Side-chain edits in a minibinder against an ATP synthase alpha subunit domain

A loop tyrosine, lying beside a hydrophobic patch of helix, marks the site studied on the ATP synthase alpha subunit C-terminal domain-containing protein from Pseudomonadota.

Target sequence: MRIALAQYRELAAFAAFASDLDDATRAQLEHGQRVTELMKQKQYSPLSIAEMAVSIFAANEGFLEDIDLNKVLDFEAALLSYMNNEHGDLLGSINETGDYNDDIESQFRSAIEKFKSTQTW

Starting minibinder, 63 residues: SNEEEEILELGLEIFIPLFKELEDVWSDKQWEIAIKIFRKSGKPISLQQAAGMEEVLEEKRRR

Structure prediction before any mutation:
Amino acid sequence: MRIALAQYRELAAFAAFASDLDDATRAQLEHGQRVTELMKQKQYSPLSIAEMAVSIFAANEGFLEDIDLNKVLDFEAALLSYMNNEHGDLLGSINETGDYNDDIESQFRSAIEKFKSTQTW
Amino acid sequence: SNEEEEILELGLEIFIPLFKELEDVWSDKQWEIAIKIFRKSGKPISLQQAAGMEEVLEEKRRR
Repeated sequence: MRIALAQYRELAAFAAFASDLDDATRAQLEHGQRVTELMKQKQYSPLSIAEMAVSIFAANEGFLEDIDLNKVLDFEAALLSYMNNEHGDLLGSINETGDYNDDIESQFRSAIEKFKSTQTW
Repeated sequence: SNEEEEILELGLEIFIPLFKELEDVWSDKQWEIAIKIFRKSGKPISLQQAAGMEEVLEEKRRR
């Protein structure tokens, strides 16, 4: 029932739907739900193109999975500040070109891994 | 695998209405870079999210 999905787009209803699936498929759907919820929250935070890219990459590549939901916004703000301070030239280039490629992905992954290794969340 | 793809396609139908809520909030460039990130990820659900976002963006451009 598709109208029930509008009512069940809340976390609990979606989780119940996903629990009826095998483990691998459930994990994929739960991952997509979490990423989409974070994207909806960004409507309240004007981000540059590069900042949006960092935020989506961190969410989609699993860097937020060990962060408590009540701390995710603080973690994201700290991560964006770190990236602007330590990788400003990279972010500036992305803002200008709109590009996303293997080199940019590699730099994002390395930077976020370093950021997480230096902080407790 | 065909069963997994069908379930992920159902998940995409859930995501399209959610992405439509964002179509007037994000710029086209923010939308496009998100699609690129999802596509390079290669995860089955991420590819479906990219396809859903592309559908929403194309509908916006036709209006």

All structures and changes in binding described here were predicted by computation, and none was measured. In the starting model, binder helix 2 lay against that tyrosine, Tyr100, and against target Ile49, Ala53 and Ile56. Binder helices 1 and 3 met the target helix that carries Gln28, Gly32, Thr36 and Met39. Each variant was made from, and compared with, the working design, meaning the best design up to that point. All edits refer to binder positions.

1. I37K, F38L, Q49Y and K60R together gave a much poorer predicted binder, which could not be placed reliably on the target. Binder Ile37 and Phe38 had covered the hydrophobic patch around target Ile56, and binder Gln49 had hydrogen-bonded to target Thr36 and the Gly32 backbone. Burying a lysine in that patch was a plausible cause, although its effect was not isolated.

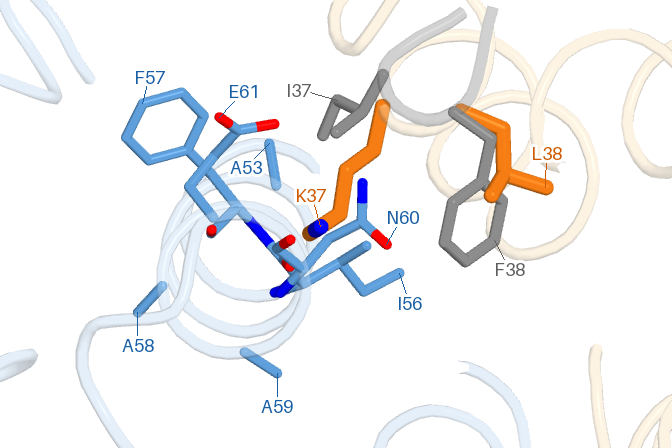
I37K and F38L, laid onto the earlier pose near target Ala53, Ile56, Phe57 and Asn60, with old side chains gray, new ones orange and target residues blue. Each close-up shows one of several predicted models, with close polar atoms joined by dashes; the text counts only contacts that most of the models share.

2. V25K was predicted to be tolerated, with no clear gain, and was not kept. Valine and lysine at this binder loop position both rested against target Gln43, so the aliphatic stem of lysine probably served as well as valine.

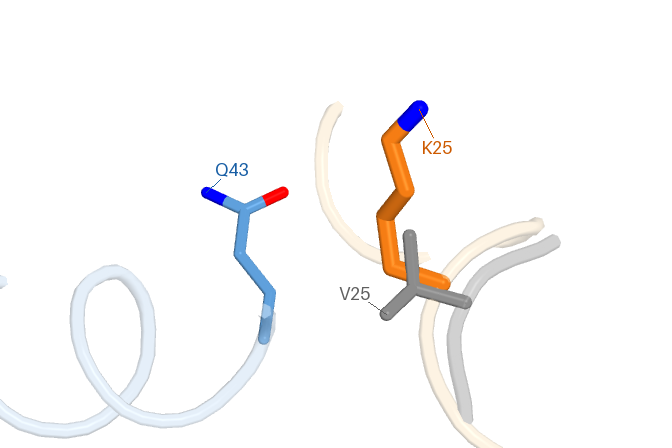
V25K beside target Gln43.

3. K29R left predicted binding about the same and was set aside. The arginine preserved the contact with target Ile49 and added hydrogen bonds to the backbone of target Asn95 and Glu96. Such bonds may yield little where they compete with water.

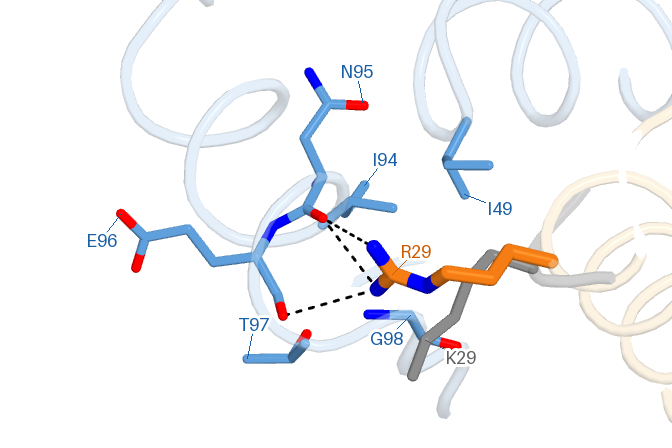
K29R with target Ile49, Asn95 and Glu96.

4. F15N, W26V, I37W and S41Y were predicted to destabilize the complex severely, and no dependable binding mode emerged. The edits removed the binder aromatic rings that had lain on target Gly32 and Met52. They also put bulky rings where binder Ile37 had met target Ala53 and Ile56, and where binder Ser41 had bonded to target Asn60 and Glu61. Both gaps and crowding may have resulted.

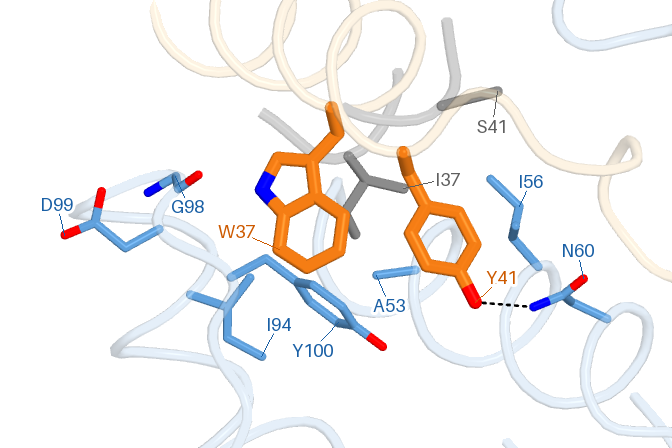
I37W and S41Y near target Ala53, Ile56, Asn60 and Tyr100.

5. L18Q produced a predicted gain and entered the working design. Leucine at this helix 1 position had contacted target Thr36. Glutamine kept that contact, reached target Lys40 and hydrogen-bonded to target Gln33. An amide appeared to suit this polar stretch better than a hydrocarbon, which offers no hydrogen-bonding partner.

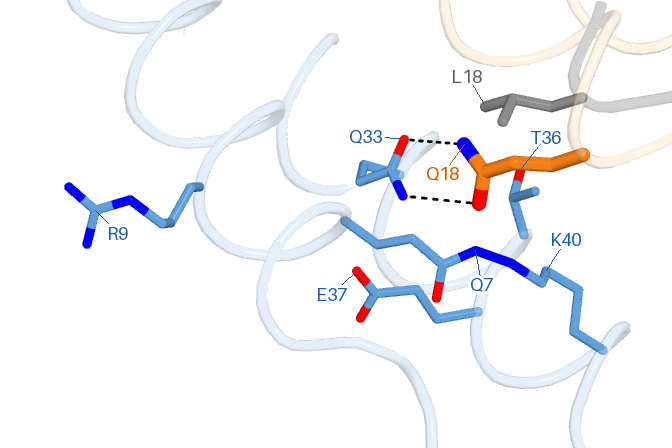
L18Q among target Gln33, Thr36, Glu37 and Lys40.

6. With E4A, V25K, K40R and Q48L, the design was predicted to bind better, and all four edits were carried forward. Binder Arg40, in helix 2, retained the lysine's salt bridges to target Asp102 and Glu105 and now also lay against Glu105. Its broad guanidinium group may fit this acidic pair well, but the credit could not be assigned. Binder Ala4 and Leu48 made no lasting target contact, and V25K alone had been neutral. Elsewhere, binder Gln18 gained a hydrogen bond to target Lys40, while binder Pro44 and Ile45 lost contact with target Gln28 and Gly32, respectively.

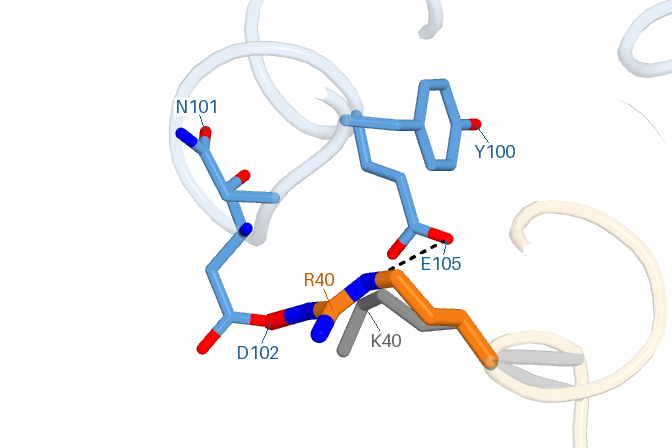
K40R with target Tyr100, Asn101, Asp102 and Glu105, the old binder laid onto the new pose.

7. I14V, F15V, E21P and I45W brought a large predicted loss. Binder Val15 did not reach target Gly32, Gln33 and Thr36 as phenylalanine had. Binder Pro21 gave up the salt bridge to target Lys40 and may have distorted helix 1. Binder Trp45 extended to target Phe14 but lacked the backbone hydrogen bond that isoleucine had made to target Gln28.

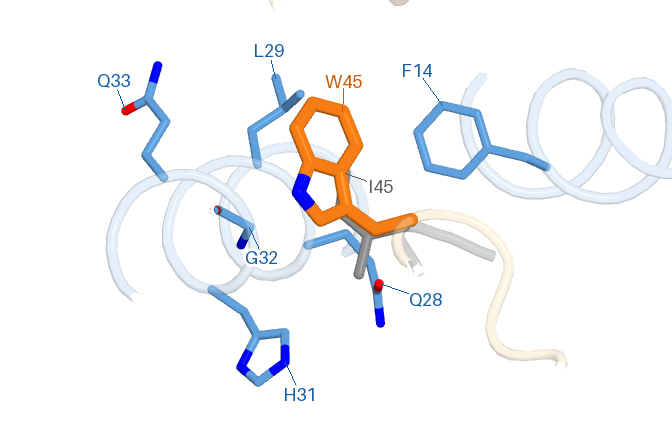
I45W near target Phe14, Gln28, Leu29 and Gly32.

8. I45L alone was predicted to be highly damaging. The leucine, at the start of helix 3, still touched target Gln28 and Leu29 and added Gly32, but its backbone no longer bonded to Gln28. Further away, binder Gln18 lost its hydrogen bonds and binder Trp26 left target Ile56. Isoleucine branches closer to the backbone than leucine, and that shape may have helped seat the binder as a whole.

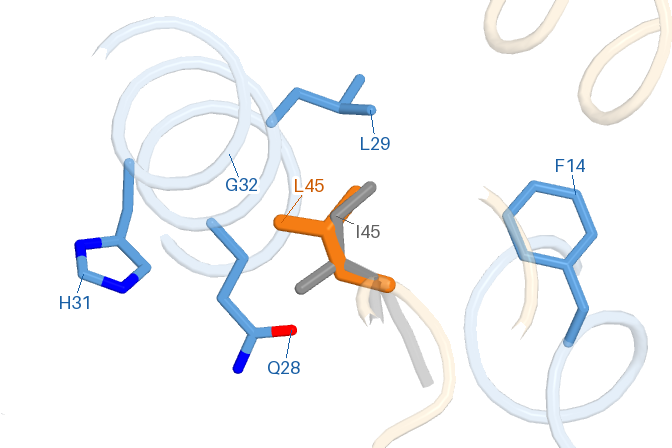
I45L with target Gln28, Leu29, His31 and Gly32.

9. The variant carrying A4T, Q18W, I45Q and L47W was predicted to bind far worse. Binder Trp18 stayed against target Thr36 and Lys40 without the glutamine's hydrogen bonds, and replacing binder Ile45 again removed the backbone bond to target Gln28. Target Glu61 also lost its polar links to binder Ser41 and Lys43. Binder positions 4 and 47 remained clear of the target.

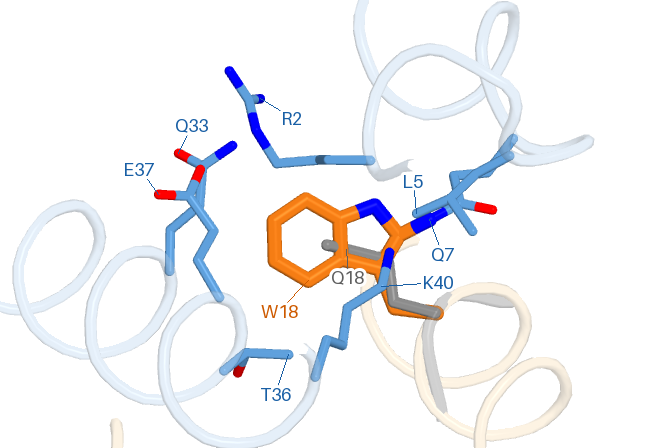
Q18W near target Gln7, Gln33, Thr36 and Lys40, the old binder laid onto the new pose.

10. E21Y, K36F, F38W and R40N made a far poorer predicted binder, whose position on the target was uncertain. Binder Glu21 and Arg40 had formed salt bridges, the first to target Lys40 and the second to target Asp102 and Glu105, and binder Lys36 had bonded to the backbone of target Gly98. The edits removed those charges, and tryptophan may have been too large for the space beside target Met39 and Ile56.

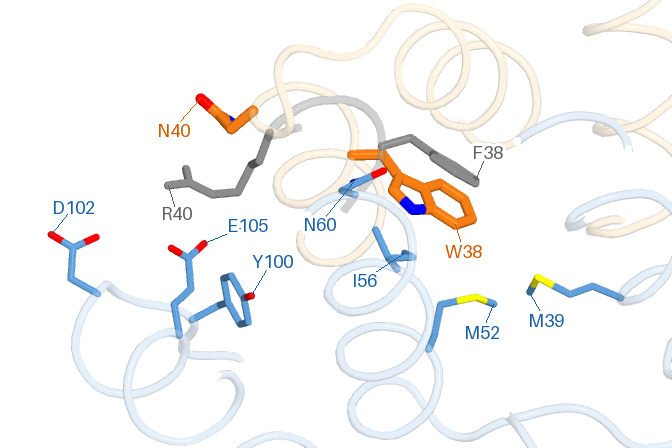
F38W and R40N with target Met39, Ile56, Asp102 and Glu105.

11. I16G, Q18E, R40K and Q49L were predicted to destabilize the complex strongly, and the binder shifted on the target. Binder Leu49 touched target Val35 in place of bonding to Gly32 and Thr36, and binder Glu18 lacked the bonds to target Gln33 and Lys40. Glycine may also have loosened helix 1. Binder Lys40 kept the salt bridges, making it a less likely main cause.

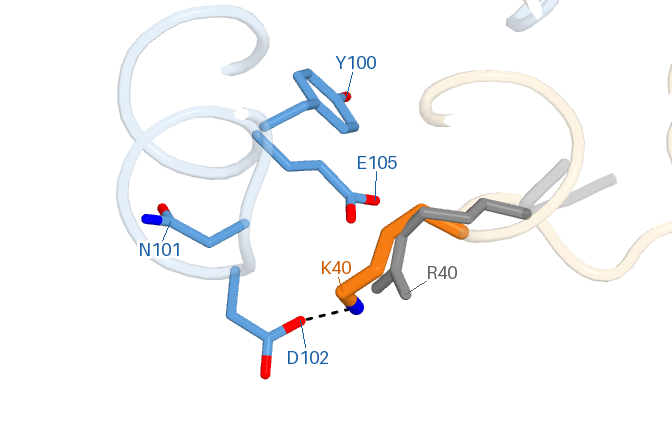
R40K beside target Tyr100, Asn101, Asp102 and Glu105.

12. F15R, F19R, E21S and K25I led to a large predicted loss, with the binder displaced. Binder Phe15 had covered target Gly32, Gln33 and Thr36, and binder Phe19 had met target Met39. Neither arginine held a lasting contact, consistent with flexible, charged chains being poor substitutes for flat nonpolar rings. Binder Ser21 lacked the salt bridge to target Lys40, and the hydrogen bonds of binder Gln18 disappeared.

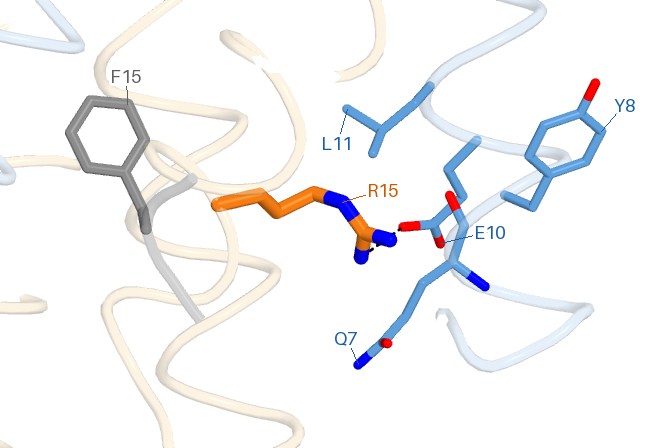
F15R with target Gln7, Tyr8, Glu10 and Leu11, the old binder laid onto the new pose.

13. Combining I7M, L12F, K36R and L47F gave a design predicted to bind worse. Binder Met7 reached beyond target Thr25 to Gln28 and Leu29, and binder Arg36 reproduced the lysine's interactions with target Gly98 and Tyr100. Neither new phenylalanine engaged the target. The contacts did not explain the loss.

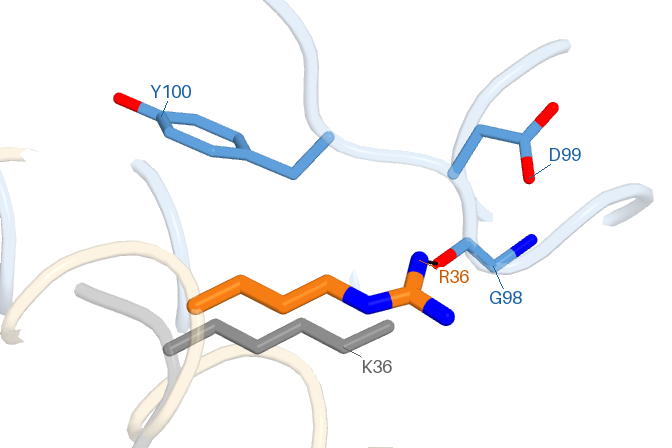
K36R next to target Gly98, Asp99 and Tyr100.

14. S27N was predicted to be neutral and was not adopted. Neither small polar residue at this binder loop position made a persistent target contact, which fitted the lack of effect.

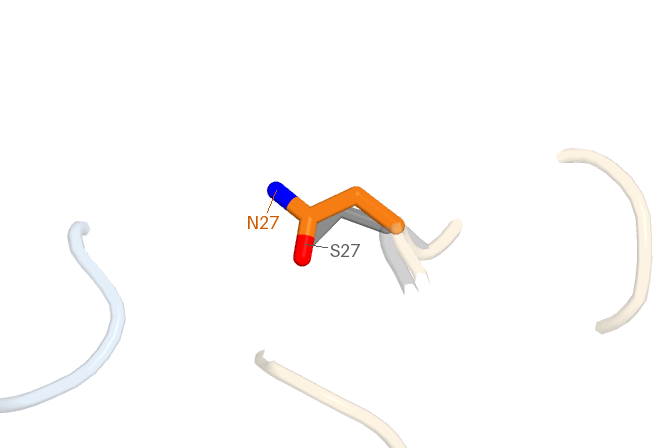
S27N, the old binder laid onto the new pose, with no target residue near enough to draw.

15. A4Y, I7N, E13Y and E54T were predicted to be very damaging, leaving no trustworthy model of the complex. Binder Ile7 had rested on target Thr25, binder Glu13 had only grazed target Met1, and the other two positions lay off the interface. These sparse contacts did not account for so large an effect, though asparagine and threonine may have weakened the binder's helices.

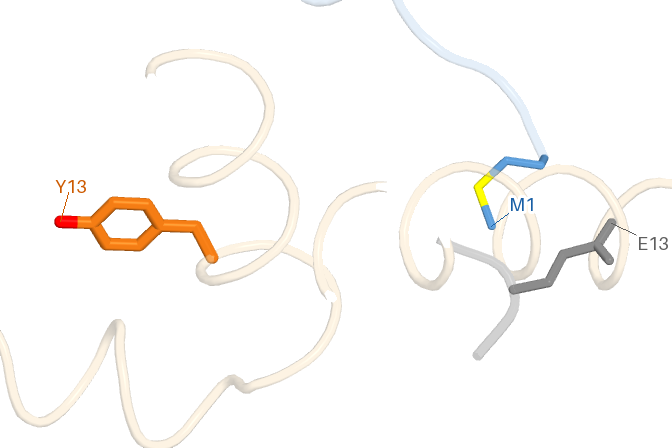
E13Y near target Met1, the variant laid onto the earlier pose.

16. After E5F, I37N, S41I and A51R, the design was predicted to bind much worse and had no well-defined placement. Only binder positions 37 and 41 had been in the interface. The edits put a polar amide where isoleucine had met target Ala53, Ile56 and Tyr100, and a hydrocarbon where serine had bonded to target Asn60 and Glu61. Either mismatch could have contributed.

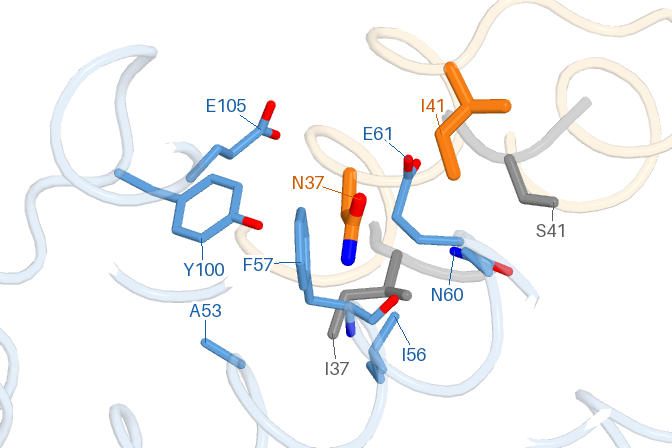
I37N and S41I among target Ala53, Ile56, Asn60, Glu61 and Tyr100.

17. I7V, W26F, Q30K and G52V were predicted to be advantageous, and this variant became the working design. Binder Phe26 kept the tryptophan's contact with target Met52 but exchanged target Met39 and Ile56 for Lys42 and Gln43. Binder Lys30 preserved the bond to the backbone of target Leu47 and added contact with Met52, while binder Val7 gained target Gln28. Binder Val52 stayed off the target. A better fit around the binder loop was one possible reason, but no edit was isolated, and the gain came despite losing the salt bridge between binder Glu21 and target Lys40.

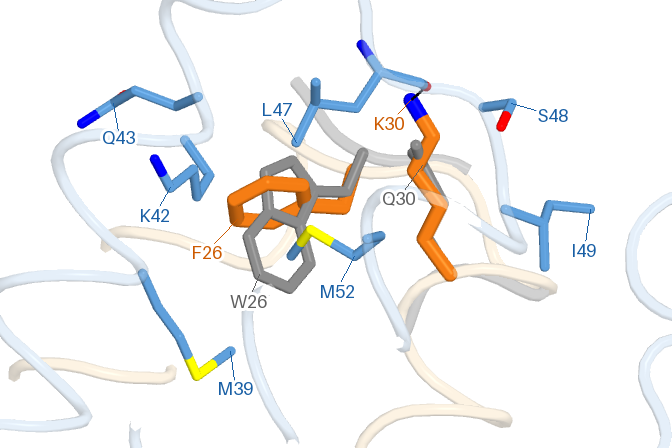
W26F and Q30K with target Met39, Lys42, Gln43, Leu47 and Met52.

18. V7F, F15Q, L22H and I33L yielded a much poorer predicted binder. Binder Gln15 and His22 formed new hydrogen bonds to target Thr36 and Gln43, respectively, but the ring over target Gly32 was gone and binder Gln18 lost its bonds to target Gln33 and Lys40. Those losses seemed the likelier cause, since binder Leu33 kept the isoleucine's partners and binder Phe7 added target Leu29.

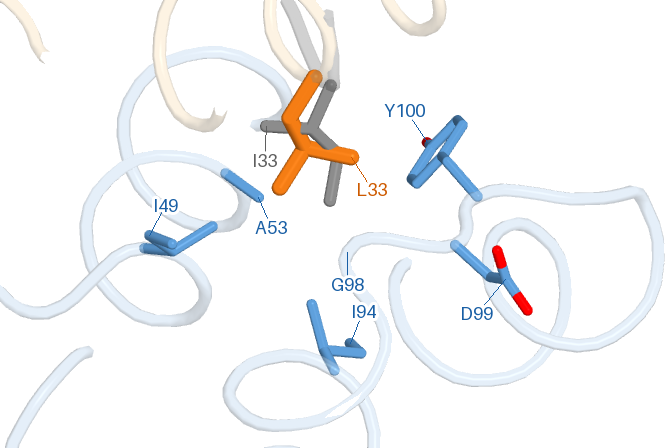
I33L beside target Ile49, Ala53 and Tyr100.

19. F26V, I33S, F38L and S41K caused a steep predicted loss, and the binder could not be positioned with confidence. The first three edits shrank side chains that had covered target Met52, Ile49 and Ile56, probably leaving the hydrophobic patch poorly filled. The fourth put a long lysine where a short serine had bonded to target Asn60 and Glu61.

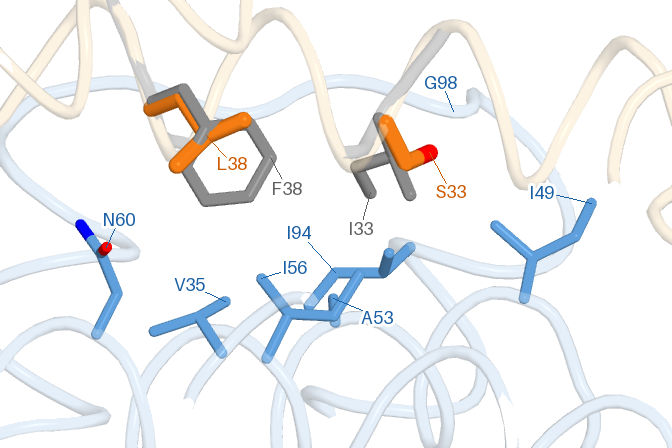
I33S and F38L near target Val35, Ile49, Ala53 and Ile56, the variant laid onto the earlier pose.

The best design overall was variant 17, which was predicted to bind far better than the start and had a confidently modelled interface. It carried E4A, I7V, L18Q, V25K, W26F, Q30K, K40R, Q48L and G52V.

Final sequence: SNEAEEVLELGLEIFIPQFKELEDKFSDKKWEIAIKIFRRSGKPISLLQAAVMEEVLEEKRRR

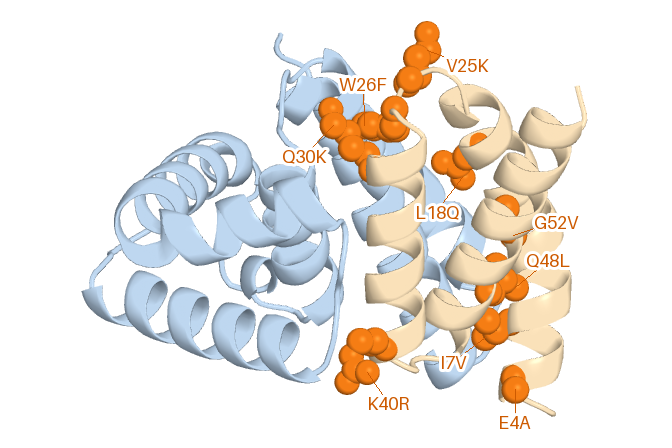
The final complex, with the target pale blue, the binder pale orange and side chains that differ from the start as orange spheres.

The predictions favored a nonpolar center in the interface: binder Ile33, Ile37 and Phe38 over target Ile49, Ala53, Ile56 and Tyr100, an aromatic residue at binder position 26 beside target Met52, and binder Phe15 across target Gly32. Around it they favored matched polar groups, with binder Gln49 at target Thr36, a small hydroxyl at binder position 41 for target Asn60 and Glu61, and a positive charge at binder position 40 for target Asp102 and Glu105. These preferences were inferred from grouped edits. The firmest evidence came from single edits, which favored glutamine over leucine at binder position 18 and isoleucine over leucine at 45, where every replacement tried lost the backbone bond to target Gln28.

Conversely, predicted binding fell sharply in every variant that replaced binder Phe15, Ile37, Phe38, Ser41, Ile45 or Gln49. The predictions thus argued against polar or oversized residues on the hydrophobic patch, against removing the rings at binder positions 15 and 38, and against trading the hydrogen bonds at 18, 41 and 49 for nonpolar bulk.